Scientist: This site on glutaredoxin mixes exposed hydrophobic side chains with charged residues and backbone groups. How can an antibody cover the greasy parts without leaving buried polar atoms short of partners?

The target is: MTEQARDTEALIRDQIAKHPVLLYMKGTPQFPQCGFSARAVEALSQIGRPFAYVNILENPDIRATLPKIANWPTFPQLWVNGELIGGSDIMLEMFQNGELKPLVEQYSAAPEA

The starting antibody Fv is: VH: QVQLQESGPGLVKPSETLSLTCTVSGFSVSGNVWHWVRQAPGKGLEWLGVIGGEDDAIYNTPFTSRLTISVDTSKNQFSLKLSSVTAADTAVYYCARKGAFSIFHWGQGTLVTVSS VL: EIVLTQSPDFQSVTPKEKVTITCRASQSIDKYLHWYQQKPDQSPKLLIKHASTLESGIPSRFSGSGSGTDFTLTINSLEAEDAATYYCQQRYILPLTFGQGTKLEIK

Backbone model:
């Protein structure tokens, strides 16, 4: 921390701007480390479009700072086109209602056919 | 249609604890993020804090020692407790929802007066 | 903590005229500023989100502009129903903060 301090706020804002679909989560999509993050990944992965992620367990500065930027104290967090969509409950609800897929497809290109 | 409704005593004595409940209808309390904001009579708006569940609350700095925000999923409610109140805590208290796409929706507000 | 300063505090206006309200932030907040309208005994109502995006259901006579530290709310042809107090609010970072308000009254 004291030896390699980074500007975490600037980093987060850059990540959100740079990645059209971005999931902040506990663990990785291959190895989620909480049930909420696992459900978020499951819903997002079934859509079949690329998404970026950040493992907040490996990034404790992001874990501490993002809630203030997002005005949202919980994880996971799905960000699409620079906007916070919500956490696992909202993602699952939108997935089941058929709302999440078109939202993600609008901003994440399909793999080349 | 009423989606957020504040309730609680309208009068609280100095040094006691102000307690308010926000009852949520039409939305699950667990799927959203919940804020409290207040407005002293004739004054501007002051943000108090936010909660998303699992004891994940963030409080505005002046209130960190006196303020507790909590969620009751079984009743679909969230609440505010502000301890050691003074006349300066007299205000209209608003609960507010922040849902998908960062949309901020306000309750009707309830006046709480702190007086002997 | 980000301080928002509105100008003017109060303005008496004639219907159908153009009204401009400004909000200045103590540091850059990019476009993360909202405008609210509040009528007596009512909760705040969102007008403009992220500096310039009109909220659904809000009349097109309302518009917002600016980024960084200087923001403007414009009412291009004032209606009598627009008499209210207007607040800017930043959502760039917690704690959320509001401007002190601008009260508009009808002449």
């Amino acid at each position: 921390m004291t030896e390699q301090a980074r500007d975490t706020e600037a980093l987060i804002r850059d990540q959100i701007a740079k990645h059209p679909v971005l999931l902040y989560m506990k663990g990785t999509p291959q190895f989620p480390q909480c049930g909420f993050s696992a459900r978020a990944v499951e819903a997002l992965s079934q859509i079949g479009r690329p998404f970026a992620y950040v493992n907040i367990l490996e990034n404790p500065d992001i874990r501490a700072t993002l809630p203030k930027i997002a005005n949202w104290p919980t994880f996971p967090q799905l960000w699409v086109n620079g906007e916070l969509i919500g956490g696992s409950d909202i993602m699952l609800e939108m997935f089941q209602n058929g709302e999440l897929k078109p939202l993600v497809e609008q901003y994440s290109a399909a793999p080349e056919a | 249609q009423v989606q957020l409704q504040e309730s609680g005593p309208g009068l609280v004595k100095p040094s006691e604890t102000l307690s308010l409940t926000c009852t949520v209808s039409g939305f699950s309390v667990s799927g959203n993020v919940w804020h409290w904001v207040r407005q002293a009579p004739g004054k501007g708006l002051e943000w108090l804090g936010v909660i998303g569940g699992e004891d994940d609350a963030i409080y505005n700095t002046p209130f960190t020692s006196r303020l507790t925000i909590s969620v009751d999923t079984s009743k679909n409610q969230f609440s505010l407790k502000l301890s050691s109140v003074t006349a300066a805590d007299t205000a209209v208290y608003y609960c507010a929802r922040k849902g998908a796409f960062s949309i901020f929706h306000w309750g009707q507000g309830t006046l709480v007066t702190v007086s002997s | 903590e980000i301080v928002l300063t509105q100008s003017p505090d109060f303005q008496s206006v004639t219907p159908k005229e153009k009204v401009t309200i400004t909000c200045r932030a103590s540091q850059s907040i990019d476009k993360y500023l909202h405008w609210y309208q509040q009528k007596p005994d009512q909760s705040p109502k969102l007008l403009i989100k992220h500096a310039s995006t009109l909220e659904s259901g809000i009349p097109s006579r309302f518009s917002g502009s600016g980024s960084g530290t200087d923001f403007t709310l414009t009412i291009n042809s004032l209606e009598a129903e627009d008499a209210a107090t207007y607040y800017c609010q930043q959502r760039y970072i917690l704690p959320l903060t509001f401007g002190q308000g601008t009260k508009l009254e009808i002449k």

Colleague: The structures and binding changes are all computed predictions, with nothing measured in a lab. HC and LC mark the binder's heavy and light chain residues, numbered sequentially along each chain; unmarked residues are the target's. Each variant is compared with the parent sequence, the best design so far, and only improvements carry forward.

Scientist: How would you classify HC G99→Y with HC A100→Y: enhancing, neutral or detrimental for affinity?

Colleague: Detrimental, by prediction. The small originals only graze the target. HC Y100 lies against I85, I90 and M94, but HC Y99 finds no steady partner, and HC F101 loses its backbone hydrogen bond with L84. The added bulk may displace the loop.

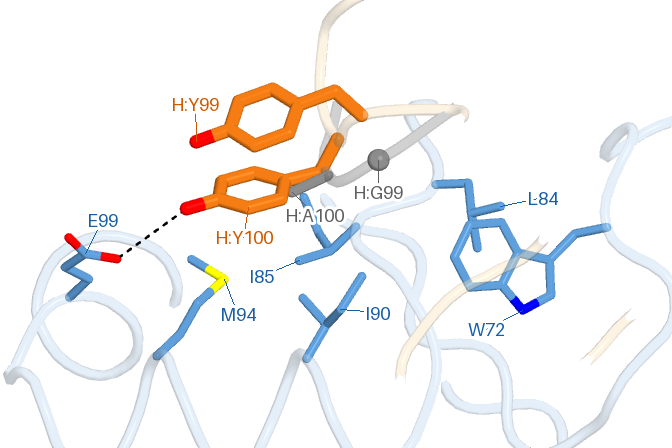
HC G99→Y and HC A100→Y near L84, I85, I90 and M94, with old side chains gray, new ones orange and target residues blue. These views use one predicted model apiece and draw its polar contacts as dashes; the text follows the consensus of the predictions, so the two can differ.

Scientist: Can the HC I58→L variant out-bind the parent sequence?

Colleague: No, it is predicted to tie. Both isomers rest on P67 and P73, so shifting the branch seems to matter little.

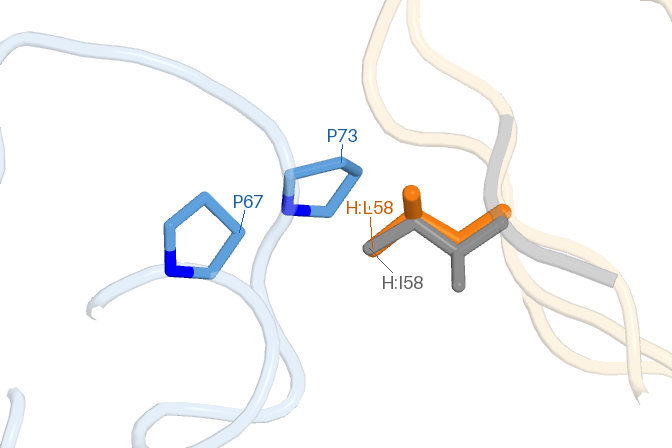
HC I58→L beside P67 and P73.

Scientist: Suppose HC K98→L and LC I93→Y are present. Is this a poorer binder?

Colleague: No, a better one in the predictions, and both carry forward. HC 98 trades hydrogen bonds to N71 and the A70 backbone for packing against N71 and W72. LC 93 extends its reach from K68 to E9 and I69, while HC E54 leaves F36. Broader packing plausibly helps, though neither substitution can take sole credit.

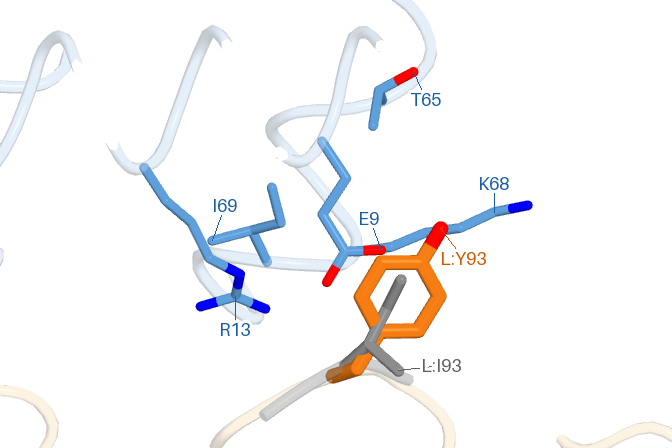
LC I93→Y among E9, K68 and I69.

Scientist: How do you classify HC V33→T with HC F101→R?

Colleague: Detrimental to computed affinity. HC T33 keeps valine's contacts with W72 and P73. HC R101, however, gives up the ring's packing against E83, I85 and L103 and the backbone bond with L84. A charged side chain probably suits this largely hydrophobic patch poorly.

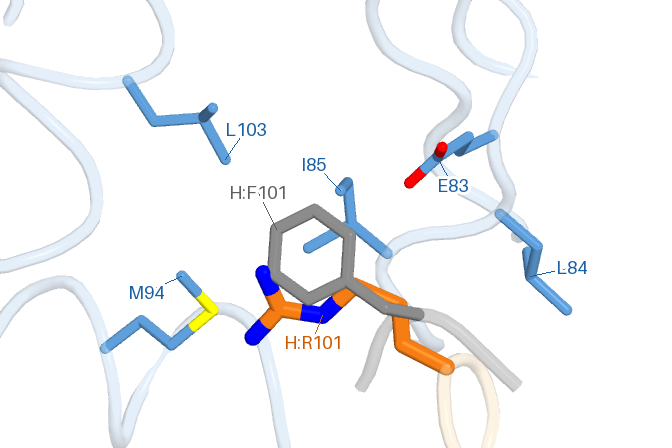
HC F101→R near E83, L84, I85 and L103.

Scientist: Can LC Y32→W with LC L94→T beat the parent sequence?

Colleague: No, its predicted binding falls short. LC W32 meets E83, where tyrosine only brushes R13 and G82. LC T94 retains leucine's backbone bond with K68 and its packing against K68 and N71. These contacts leave the decline unexplained.

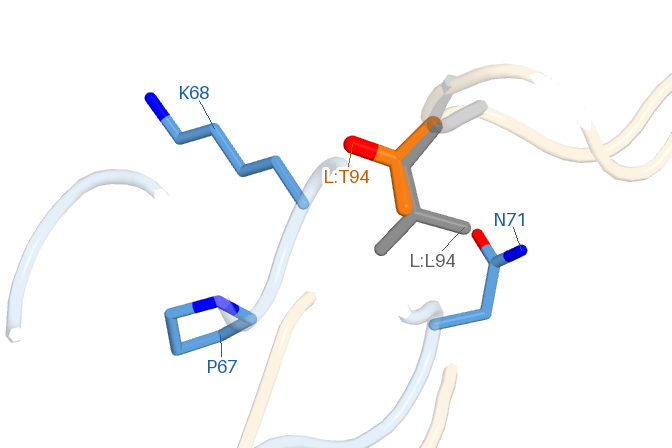
LC L94→T beside P67, K68 and N71.

Scientist: Suppose we have HC H35→S and HC A100→I. Does binding suffer?

Colleague: Yes, it is expected to be far poorer. In the parent sequence, HC H35 hydrogen-bonds to the N71 backbone, and HC A100 skims L84, I85, I90 and M94. Serine may be too short or isoleucine too bulky, but the variant cannot be placed reliably, so both are guesses.

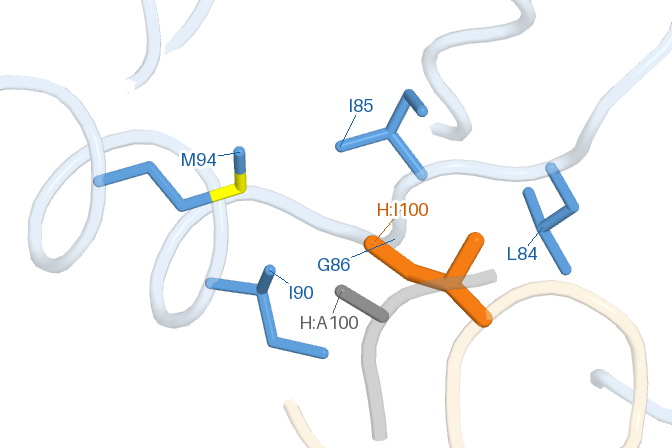
HC A100→I, overlaid on the parent sequence's pose, near L84, I85, I90 and M94.

Scientist: Is HC S102→R with LC Y92→G enhancing, neutral or detrimental?

Colleague: Strongly detrimental to predicted binding. HC S102 hardly reaches L84, whereas LC Y92 lies against R13 and hydrogen-bonds to it. Glycine removes that ring and may loosen the loop, but the variant's position is too uncertain to assign new contacts.

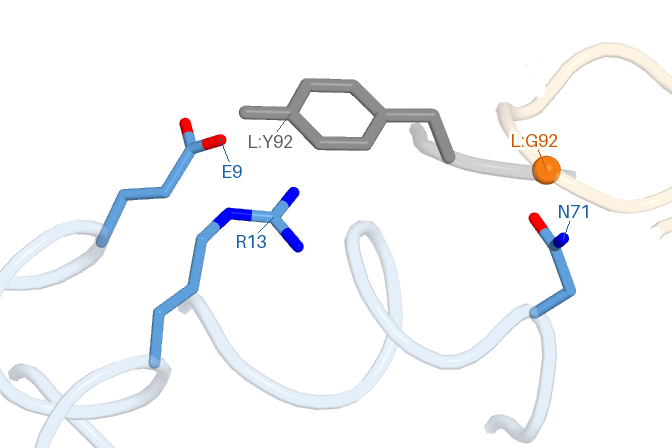
LC Y92→G near E9, R13 and N71.

Scientist: Can LC Y93→N alone out-bind the parent sequence?

Colleague: No, it is predicted to fall far short. Tyrosine's packing against E9, K68 and I69 dwindles to glancing contact, and the return of HC E54 to F36 does not compensate. This single substitution suggests that the ring's broad surface matters.

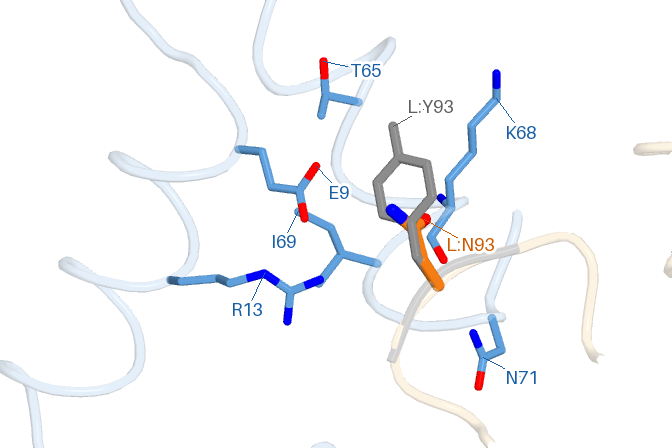
LC Y93→N among E9, K68 and I69.

Scientist: Suppose HC I103→K comes with LC L96→I. Is the binder worse off?

Colleague: No, modelled binding improves, and both join the parent sequence. LC I96 settles against N71, which leucine scarcely reaches. Neither residue at HC 103 makes steady target contact, though an indirect contribution remains possible.

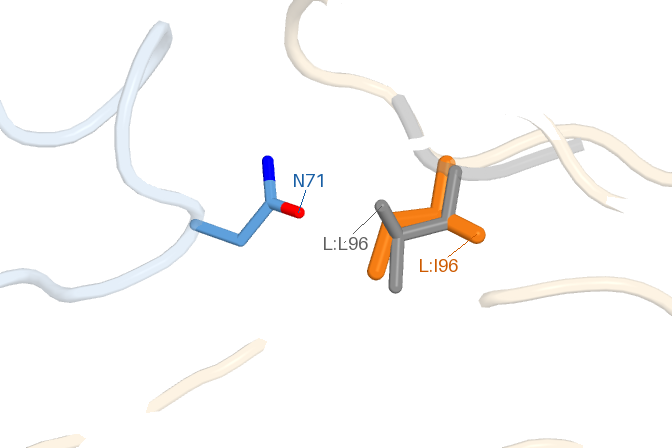
LC L96→I beside N71.

Scientist: How would you classify LC R91→Y?

Colleague: Enhancing for predicted affinity, so it is kept. Arginine's hydrogen bond to N71 gives way to one from tyrosine to E83, and HC A100 now rests on I85. A phenol is a good donor to a carboxylate, and this stiffer side chain may help seat the neighbouring loops.

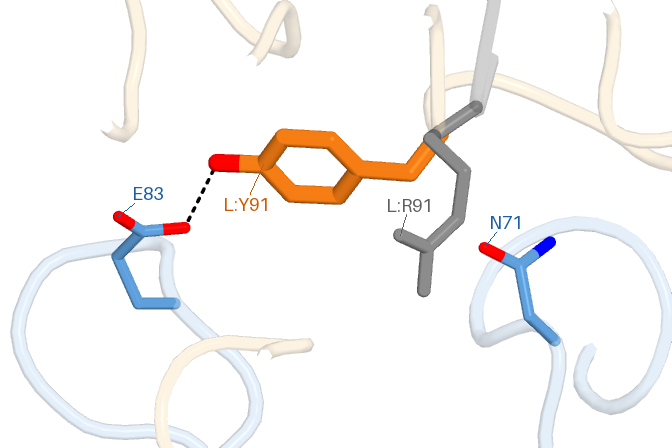
LC R91→Y with N71 and E83.

Scientist: Can HC V50→I with LC H50→K bind more tightly than this parent sequence?

Colleague: No, it falls far short in the predictions. LC K50 forms a salt bridge with E83 in place of histidine's hydrogen bond, and also bonds to the N81 backbone. HC I50 keeps P73 and reaches N71. LC Y91 gains a hydrogen bond to N71, but HC H35 loses its own, so crowding there may outweigh the gains.

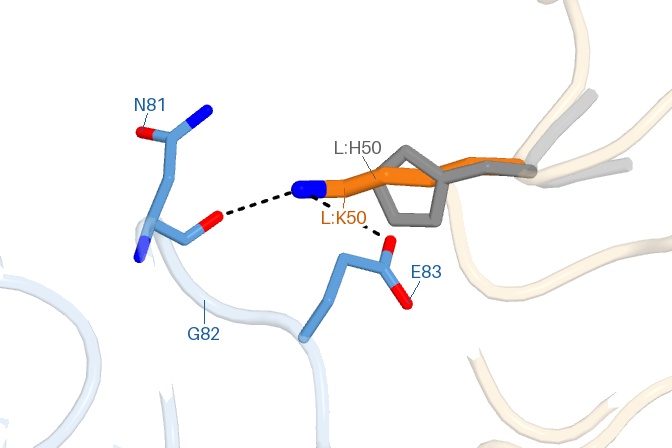
LC H50→K beside N81, G82 and E83.

Scientist: Suppose HC V50→F and HC R97→Y are present. Is binding poorer?

Colleague: Yes, poorer as computed. HC F50 also adds N71 to its P73 contact, and HC H35 again loses its bond, consistent with crowding. HC 97 exchanges a salt bridge with E93 for packing against I90, while HC F27 gains D89. Either substitution could be responsible.

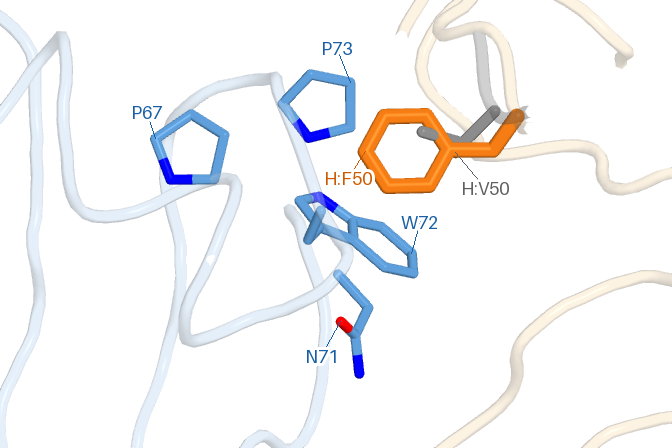
HC V50→F near N71, W72 and P73.

Scientist: Which class fits HC V33→N with HC I58→F?

Colleague: Neutral for predicted affinity. HC N33 keeps W72 but loses P73, while HC F58 covers P67, K68 and P73, where isoleucine now makes only light contact. HC F27 gains D89 and I90, and HC G31 bonds to T74, but the HC R97 salt bridge goes. Gains and losses may cancel.

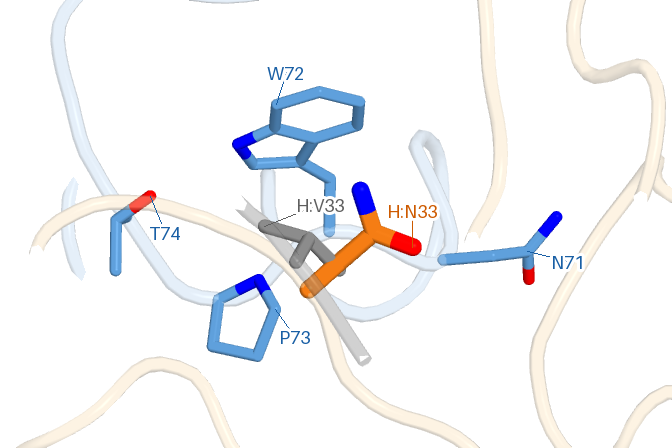
HC V33→N near W72, P73 and T74.

Scientist: Can HC A100→M with LC L94→G out-bind the parent sequence?

Colleague: No, it is expected to trail by a wide margin. HC M100 adds M94 to alanine's I85 contact. LC G94 keeps the backbone bond but loses leucine's packing against K68 and N71. HC H35 and HC L98 also let go of N71, and HC R97 loses its salt bridge. Although HC N32 and HC I58 gain contacts, the interface seems to shift unfavorably.

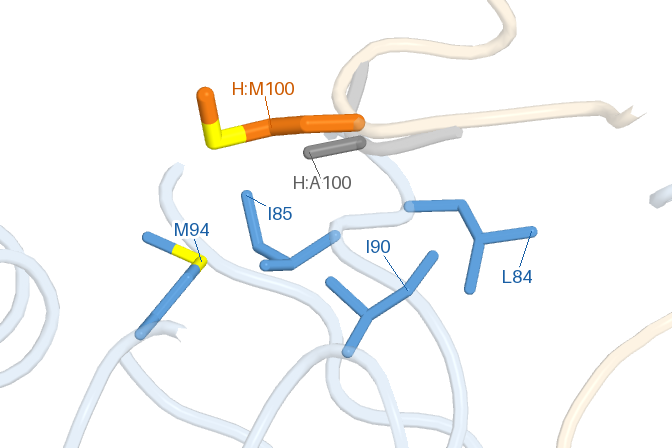
HC A100→M near I85, I90 and M94.

Scientist: Suppose the substitutions are HC G31→N and HC G52→V. Does binding weaken?

Colleague: Yes, greatly, by prediction. Both glycines only skim the target. HC N31 meets F36 and hydrogen-bonds to D89, while HC V52 presses on P73 and T74, and HC D56 loses P73. Contacts hardly explain so large a drop; perhaps these loops need glycine's backbone freedom.

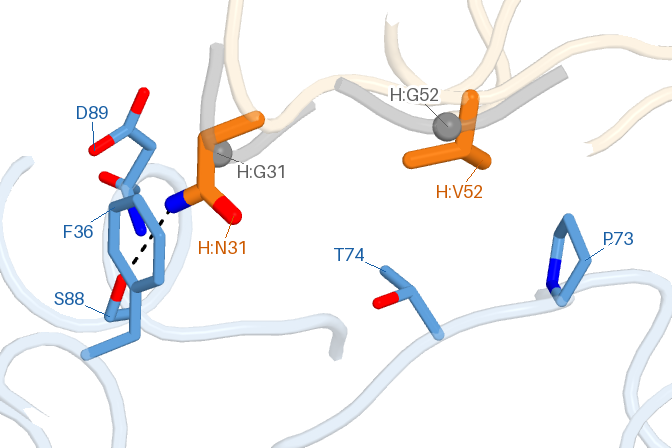
HC G31→N and HC G52→V near F36, P73, T74 and D89.

Scientist: Is HC D56→G with HC F101→W enhancing, neutral or detrimental?

Colleague: Neutral, as modelled. HC G56 largely gives up aspartate's contact with P73. HC W101 preserves phenylalanine's packing and L84 backbone bond, and adds M94. The patch appears to accept a larger ring, though the two effects could offset each other.

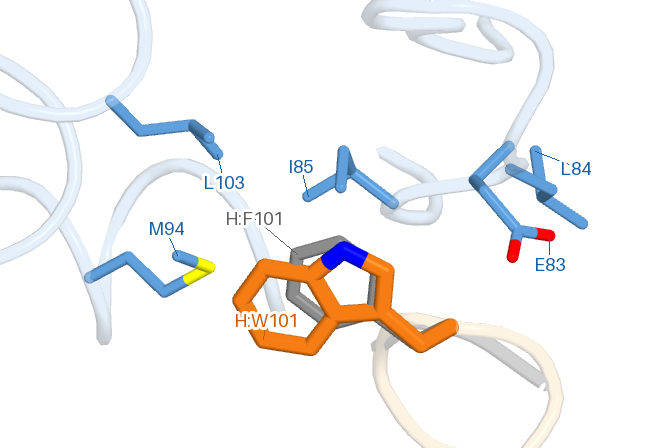
HC F101→W among E83, L84, I85, M94 and L103.

Scientist: Can LC L94→N with LC I96→H outdo the parent sequence?

Colleague: No, predicted binding falls far short. LC H96 stays against N71 and adds a bond to the I69 backbone. LC N94 still touches K68 but loses the backbone bond and N71. HC H35 and HC L98 lose N71 too, and LC Y93 loses E9, despite gains at HC W47 and HC I58. Polar replacements probably disturb the fit around N71.

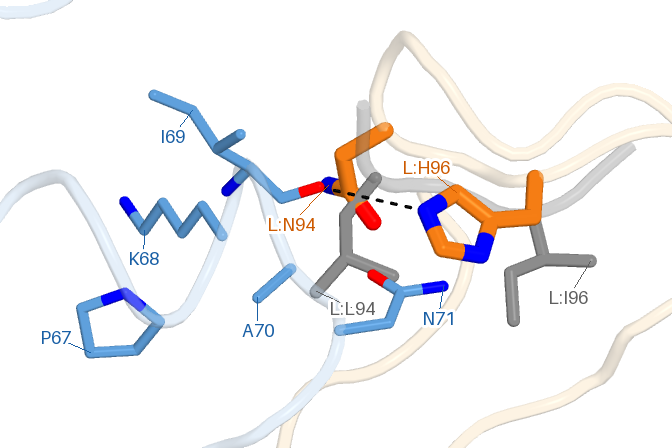
LC L94→N and LC I96→H near K68, I69 and N71.

Scientist: Which design is best overall?

Colleague: The one carrying HC K98→L, HC I103→K, LC R91→Y, LC I93→Y and LC L96→I. It is predicted to bind far better than the start, with a confidently modelled interface.

Its sequence is: VH: QVQLQESGPGLVKPSETLSLTCTVSGFSVSGNVWHWVRQAPGKGLEWLGVIGGEDDAIYNTPFTSRLTISVDTSKNQFSLKLSSVTAADTAVYYCARLGAFSKFHWGQGTLVTVSS VL: EIVLTQSPDFQSVTPKEKVTITCRASQSIDKYLHWYQQKPDQSPKLLIKHASTLESGIPSRFSGSGSGTDFTLTINSLEAEDAATYYCQQYYYLPITFGQGTKLEIK

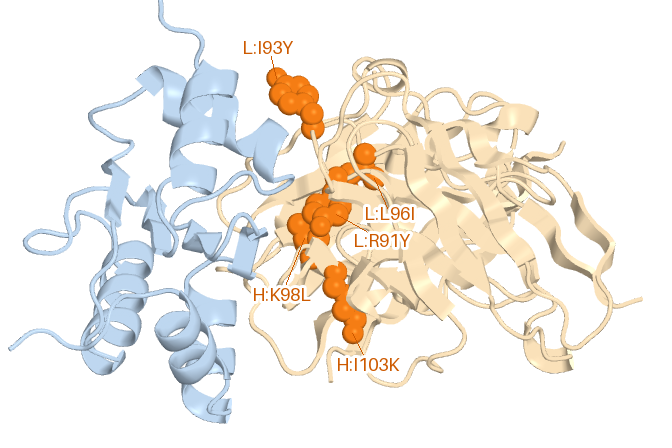
The final complex, with the target pale blue, the binder pale orange and substituted side chains as orange spheres.

Scientist: What does this target want from a binder?

Colleague: The predictions favor a close fit around N71, with aliphatic side chains at HC 98, LC 94 and LC 96, and hydrogen bonds to the target backbone from HC H35 and LC L94. They favor tyrosines at LC 93 across E9, K68 and I69, at LC 91 bonding to E83, and at LC 92 against R13. An aromatic ring at HC 101 covers I85 and L103 while its backbone pairs with L84.

Most evidence comes from paired substitutions, but it argues for keeping HC 31, HC 50, HC 52 and HC 100 small, and against shrinking LC 93 or LC 94 or putting a charge at HC 101. Extra contacts repeatedly fail to improve predicted binding when an existing hydrogen bond to the target backbone is lost.